# Replacements in a nanobody designed against a SUI1 domain-containing protein

The target was a SUI1 domain-containing protein from Sapindales.

Target sequence: MVDLDVQIPSAFDPFSETKDSAPGAKGYVHLRVQQRNGKKCVTTVQGLREDFSYQKILKDLKKEFCCNGNVVQDKVMGKVLQLQGDQRMNVLNFLVKGKIVDKEQIKIHGF

Starting nanobody (VHH) binder, numbered sequentially along the chain: EVQLVESGGGVVQPGGSLRLSCVASRITDDDSDMAWYRQTPGNQRDWLATIYRYLPPEYADSVKGRFTVSRDNAKNTVYLQMNSLRPEDTALYYCRDLDTGYWGQGTLVTVSS

This is the structural model for those sequences.
Amino acid sequence: MVDLDVQIPSAFDPFSETKDSAPGAKGYVHLRVQQRNGKKCVTTVQGLREDFSYQKILKDLKKEFCCNGNVVQDKVMGKVLQLQGDQRMNVLNFLVKGKIVDKEQIKIHGF
Amino acid sequence: EVQLVESGGGVVQPGGSLRLSCVASRITDDDSDMAWYRQTPGNQRDWLATIYRYLPPEYADSVKGRFTVSRDNAKNTVYLQMNSLRPEDTALYYCRDLDTGYWGQGTLVTVSS
Repeated sequence: MVDLDVQIPSAFDPFSETKDSAPGAKGYVHLRVQQRNGKKCVTTVQGLREDFSYQKILKDLKKEFCCNGNVVQDKVMGKVLQLQGDQRMNVLNFLVKGKIVDKEQIKIHGF
Repeated sequence: EVQLVESGGGVVQPGGSLRLSCVASRITDDDSDMAWYRQTPGNQRDWLATIYRYLPPEYADSVKGRFTVSRDNAKNTVYLQMNSLRPEDTALYYCRDLDTGYWGQGTLVTVSS
């Protein structure tokens, strides 16, 4: 069942179960993996809101996943998080658990 | 699971200030986004402010410019600084852990002469 999408409650509460209009991007967050050489790969996270603290997010990701990582600025894609290894599922779980991005807004790519 | 304990409520005159504290005790070390609400008898809880891990804080229009939310992660504490208090700010104030949805027990603020 979809949530009620309710117009009935009159008080504004961005964290009620009735709406996903809380501060958050409506665009998609893309999780990709790229193979660097035969045994190494890099996970990229693209599409997070520009007003997020990328360095704090990266710090927490590196701590939780025990991996290296970096924030890069791309002329086309904007800020992109890079993480050592295939961290796509770990990033998905982190973003959803922390309610940073809605699961429906995350696209996982395999290449 | 998290336990939340609010404090700092009391009686204050109009125009006065109070600082509320919310101490979180968590099974895990993880931070969460936290919010402040208030409630008057017979009404729903009204959202006031949110302090995020990774975004700037947000405020309800009714308190913008008067209330400021902050946190001290070393103490697992979130604060609500309330300035220029008015009689209509009289309420039971709650903090809420947005990851778990849990509420504290509340701390009473009374603004009266």

All structures and effects described here were computed with a structural model and remain unverified predictions.

## 1. Y52K + E58S

The Y52K + E58S mutant was predicted to lose affinity relative to the starting design, which was retained. In the binder's CDR2, Y52 had packed against target F15, while E58 had only grazed target P23. The mutant could not be placed reliably on the target. Losing an aromatic partner for F15 was a plausible cause, but the replacements were not separated.

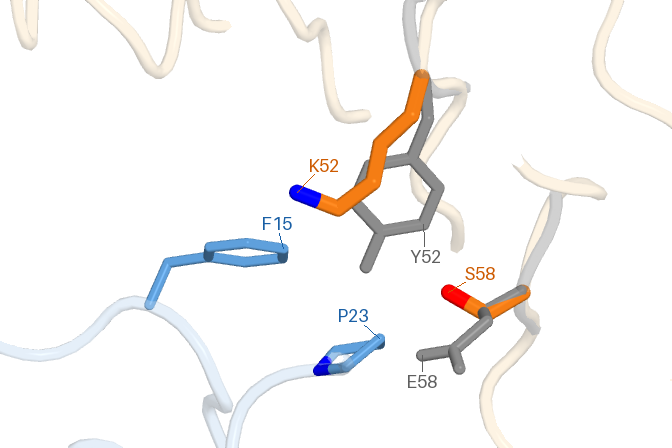
Y52K + E58S overlaid on the earlier pose near target F15 and P23, with old side chains in gray, new ones in orange and target residues in blue. In every panel, a dashed line is a polar contact in that particular model; the discussion ignores those that don't recur across predictions.

## 2. Y54W

For the binder carrying Y54W, modelled association was disfavored relative to the starting design. Binder Y54, in CDR2, had nestled among target F52, K56, I57, D60, F94 and I100, hydrogen-bonding to D60 and pairing backbones with target S53. Tryptophan gave no dependable binding mode. Although aromatic, it is bulkier and lacks the hydroxyl, so it may have fitted this site poorly.

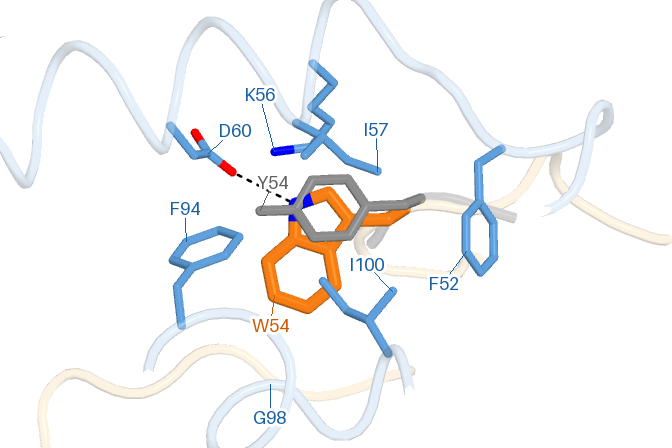
Y54W with target F52, K56, I57, D60, F94, G98 and I100.

## 3. Y54H + L98K

After Y54H + L98K, the binder was expected to hold the target more loosely than the starting design did. The mutant put a smaller, more polar ring in place of binder Y54 and a charge in place of CDR3 residue L98, which had rested on target F15. Its position on the target was uncertain, and either replacement could have been responsible.

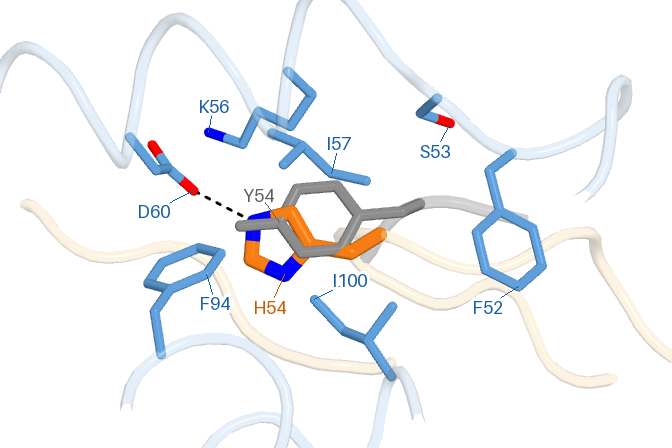
Y54H with target F52, S53, K56, I57, D60, F94 and I100.

## 4. Y54E

With Y54E, interaction with the target was predicted to be disfavored, and the starting design was again kept. No credible complex emerged. Glutamate would bring a negative charge toward target D60, the tyrosine's hydrogen-bond partner, and offer little nonpolar surface to target F52, I57 and F94.

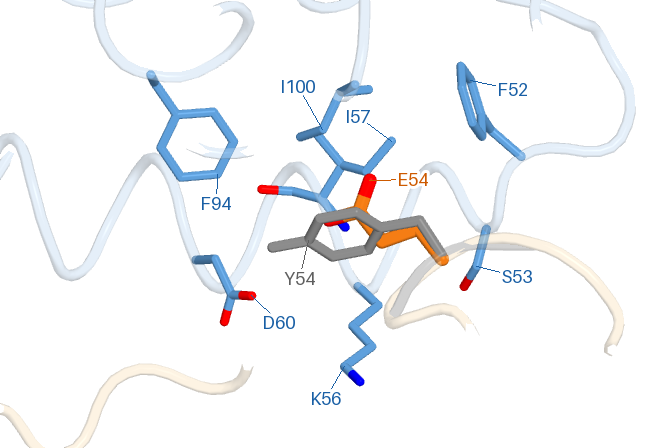
Y54E overlaid on the earlier pose, with target F52, K56, I57, D60 and F94.

## 5. T28I + Y52E

The T28I + Y52E mutant bound more loosely than the starting design in the model. Binder T28, in CDR1, had made no lasting contact with the target, whereas binder Y52 had lain against target F15. The mutant's orientation was unresolved. Exchanging that ring for a carboxylate seemed the likelier cause, although T28I may have contributed.

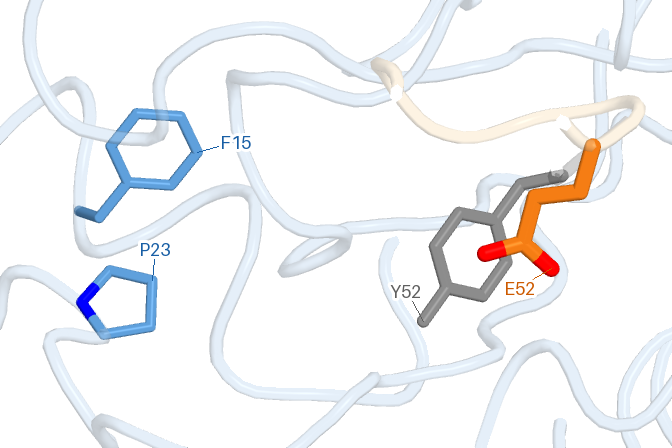
Y52E with target F15 and P23.

## 6. D99L

The D99L mutant was predicted to gain affinity and became the best design so far. Binder D99, in CDR3, had engaged target K99 through a backbone hydrogen bond. Leucine preserved that bond and added packing against target G98 and K99, although the salt bridge between binder D30 and target K97 disappeared. A nonpolar side chain probably suited the exposed backbone at glycine and the aliphatic stem of lysine better than a carboxylate did.

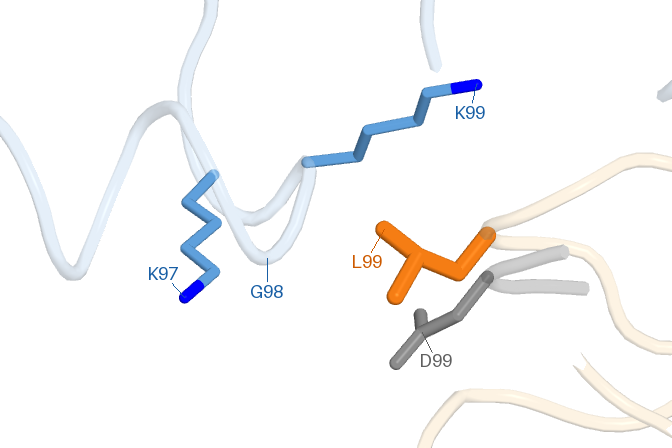
D99L with target K97, G98 and K99.

## 7. T50L

For the binder carrying T50L, computed association was disfavored relative to the best design so far, so the replacement was dropped. Binder T50, in CDR2, had touched target F15, but leucine maintained no consistent target contact. Binder R71 also came near target K56, bringing positive charges together. Both changes may have weakened the complex, and extra hydrophobic bulk did not translate into better packing.

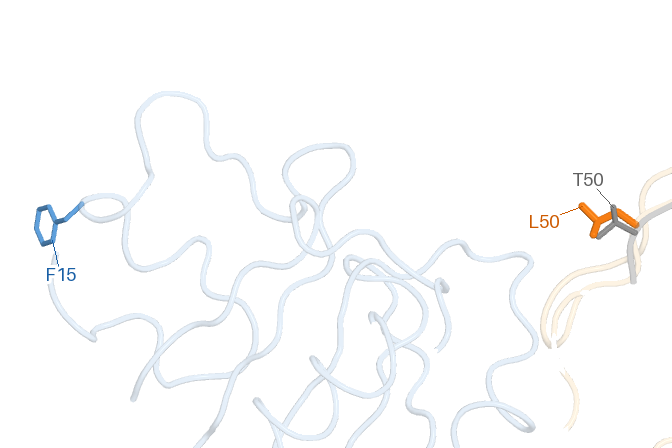
T50L with target F15.

## 8. Y52E

After Y52E, the binder was predicted to hold the target far more loosely than the D99L design, which remained the best so far. Binder Y52 had packed on target F15, and with glutamate the model found no trustworthy arrangement. This mutant isolated the replacement and, together with the earlier lysine mutant, suggested that a charged side chain was a poor substitute for the ring.

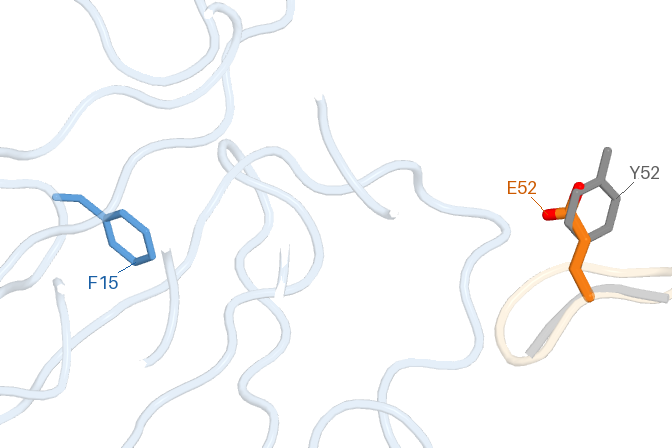
Y52E with target F15.

## 9. Y54H + L55V

With Y54H + L55V, the modelled interaction was strongly disfavored, and neither replacement was kept. Binder Y54 had occupied the site around target I57 and D60, while its CDR2 neighbor L55 had covered target R49, D51 and F52. The mutant did not dock convincingly. Shrinking both side chains may have removed too much packing, though their separate shares were unknown.

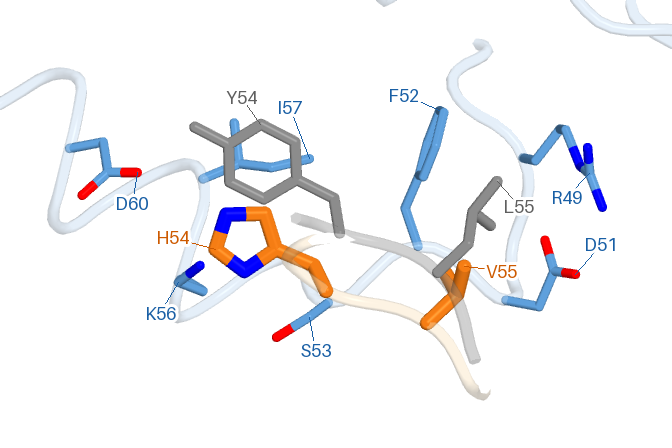
Y54H + L55V overlaid on the earlier pose, with target R49, D51, F52, K56, I57 and D60.

## 10. D30E + Y54I

The D30E + Y54I mutant was predicted to bind much more loosely than the best design so far and was discarded. Binder D30, in CDR1, had by then only brushed target K97, whereas Y54 had been extensively engaged. No well-defined complex was obtained. Isoleucine lacks both the flat ring and a donor for target D60, making Y54I the more probable, though unisolated, cause.

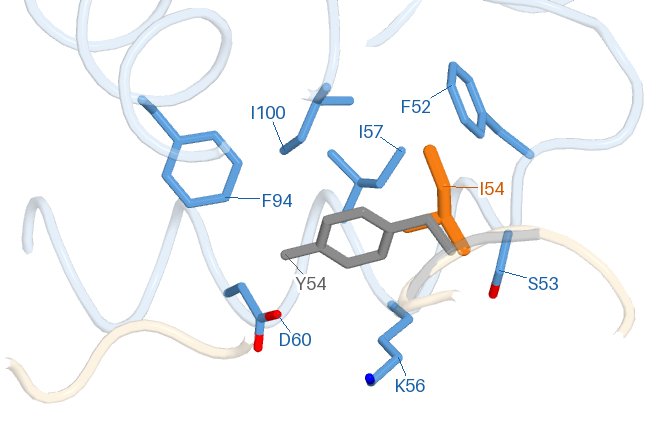
Y54I overlaid on the earlier pose, with target F52, K56, I57, D60 and I100.

## 11. Y54L

The Y54L mutant suffered a large loss of predicted affinity and was set aside. Its placement on the target was unreliable. Leucine could in principle pack against target F52, I57 and I100, but it has neither tyrosine's reach nor a hydroxyl for target D60. Hydrophobicity alone therefore seemed insufficient here.

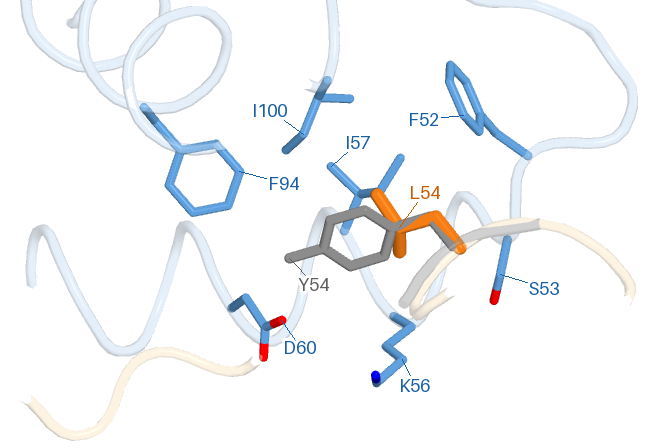
Y54L overlaid on the earlier pose, with target F52, I57, D60 and I100.

## 12. L55N

For the binder carrying L55N, predicted association was weaker than for the D99L design, which was kept. Leucine had packed on target R49, D51 and F52; asparagine lay against target F52 and I100 and hydrogen-bonded to the I100 backbone.

The binder shifted, bringing its P56 onto target F52. However, binder Y54 lost its packing on target F52, binder L99 left target G98, and binder R53 lost its backbone hydrogen bond to target K56. The new contacts apparently did not repay these losses.

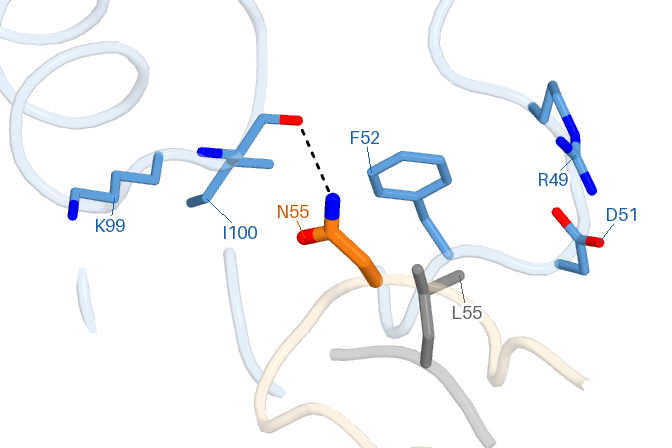
L55N with target R49, D51, F52, K99 and I100.

## 13. Y54A

After Y54A, the binder was expected to hold the target far more loosely than the best design so far, and tyrosine was retained. The model could not settle on a bound structure. A methyl group would leave the space among target F52, K56, I57 and I100 largely empty and could not hydrogen-bond to target D60, consistent with the tyrosine acting as an anchor.

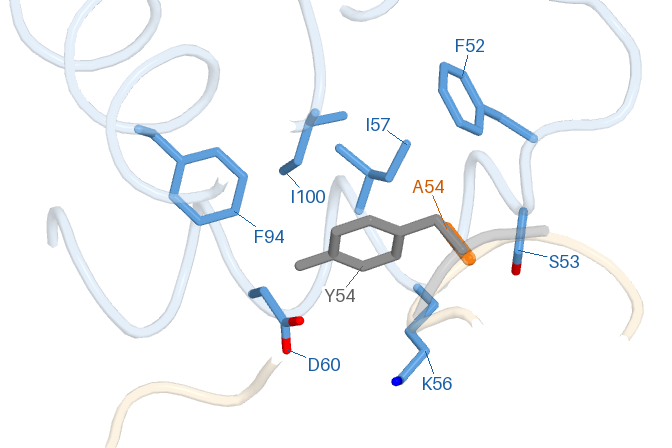
Y54A overlaid on the earlier pose, with target F52, K56, I57, D60 and I100.

## 14. D31E + L98R

With D31E + L98R, interaction with the target was predicted to be favored, and both replacements joined D99L in the best design so far. In CDR1, binder E31 kept the salt bridge that D31 had made with target K56. In CDR3, binder R98 preserved leucine's packing on target F15, added packing on target K99 and hydrogen-bonded to the backbone of target S21.

Binder D33 and A35 also met target F15, and binder L55 reached target P23. Arginine's long stem and polar tip may have allowed it to pack and hydrogen-bond at once, but neither replacement could be credited alone.

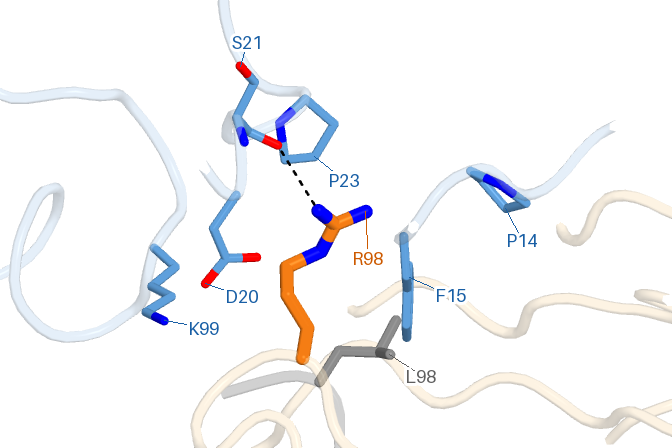
L98R with target P14, F15, D20, S21, P23 and K99.

## 15. R96K

The R96K mutant bound more tightly in the model and became the best design so far. Binder R96, in CDR3, had packed on target F15 and hydrogen-bonded to its backbone, whereas lysine made only glancing contact with target E17.

The binder moved: its D33 and A35 left target F15, and its Y37 lost a hydrogen bond to target D13. In exchange, binder Y54 gained packing on target F94 and a further backbone hydrogen bond to target S53, and binder P56 met target D51. The local contacts did not explain the gain, which may have come from better seating of CDR2.

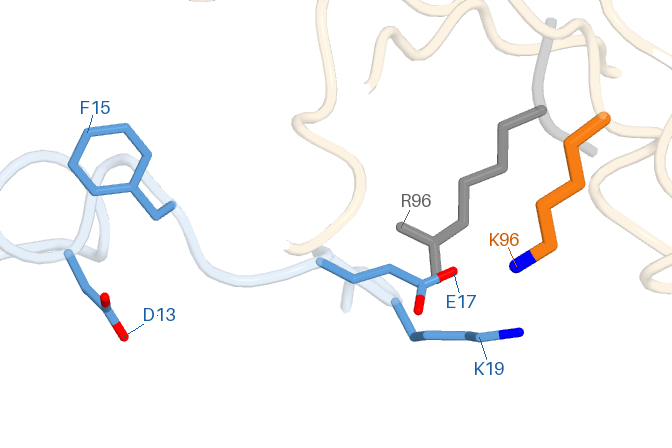
R96K with target D13, F15, E17 and K19.

## 16. Y54D + R98I

The Y54D + R98I mutant was predicted to lose much of the affinity of the best design so far and was rejected. No reliable binding geometry was found. Aspartate would put a short, negative side chain in the largely nonpolar site beside target D60. Isoleucine also displaced binder R98, which by then hydrogen-bonded to the backbone of target K99. The two effects could not be distinguished.

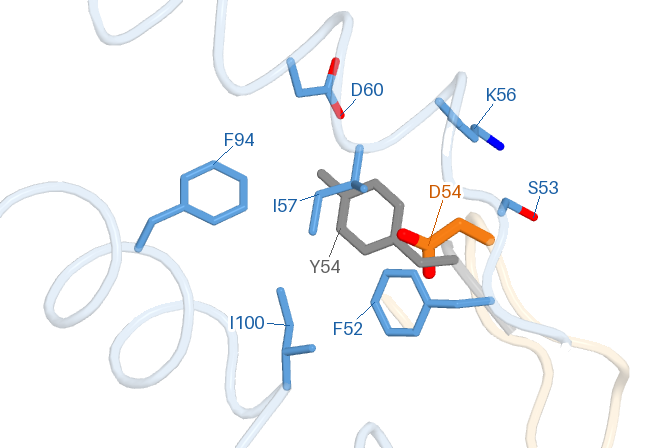
Y54D overlaid on the earlier pose, with target F52, K56, I57, D60 and F94.

## 17. Y54H

For the binder carrying Y54H, computed association was disfavored relative to the best design so far, and tyrosine stayed. Histidine kept the packing on target F52, K56 and I57, the backbone pairing with target S53 and a hydrogen bond to target D60. It lost the packing on target D60, F94 and I100 and the additional bond to S53.

Binder R53 exchanged its backbone hydrogen bond to target K56 for packing, binder L55 touched target D51, and binder E58 formed a salt bridge with target R49. These additions apparently could not offset a ring too small to fill the site.

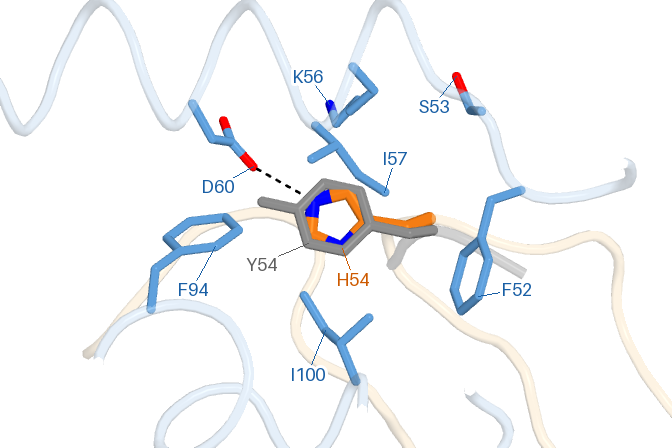
Y54H with target F52, S53, K56, I57, D60, F94 and I100.

## The best design and what the predictions favored

The best design overall carried D31E + R96K + L98R + D99L. It was predicted to bind far better than the starting design, and its interface was modelled with confidence.

Final sequence: EVQLVESGGGVVQPGGSLRLSCVASRITDDESDMAWYRQTPGNQRDWLATIYRYLPPEYADSVKGRFTVSRDNAKNTVYLQMNSLRPEDTALYYCKDRLTGYWGQGTLVTVSS

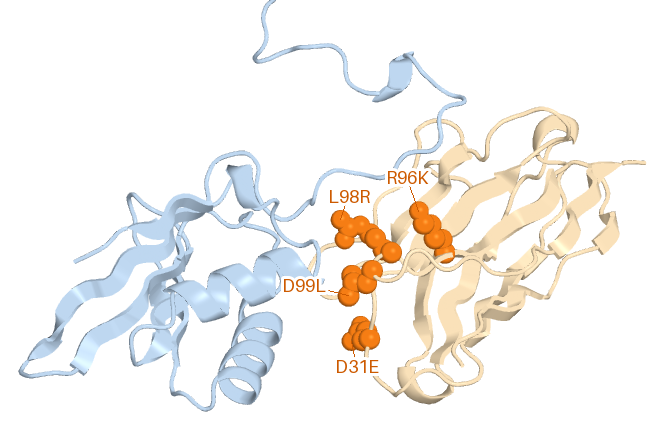
The final complex, with the target in pale blue, the binder in pale orange and side chains differing from the start as orange spheres.

Above all, the predictions favored tyrosine at binder position 54, filling the site formed by target F52, K56, I57, F94 and I100 while hydrogen-bonding to target D60 and S53. Every mutant that replaced it fared worse. Beside it, the predictions favored leucine at binder position 55, against target P23, R49 and F52, and tyrosine at position 52, which finally rested on target P23. Binder P56 packed on target D51 and framework residue Q44 on target F15, though neither was varied.

Around this core, the favored design paired an acidic residue at binder position 31 with target K56, and binder R53 with target D60. In CDR3, leucine was preferred to aspartate at position 99, against target G98, and lysine to arginine at position 96. Binder R98 hydrogen-bonded to the backbone of target K99, although its benefit was seen only together with D31E.

The predictions argued against charged residues at binder position 52, leucine at position 50, asparagine at position 55, and acidic, aliphatic, smaller or bulkier substitutes for Y54.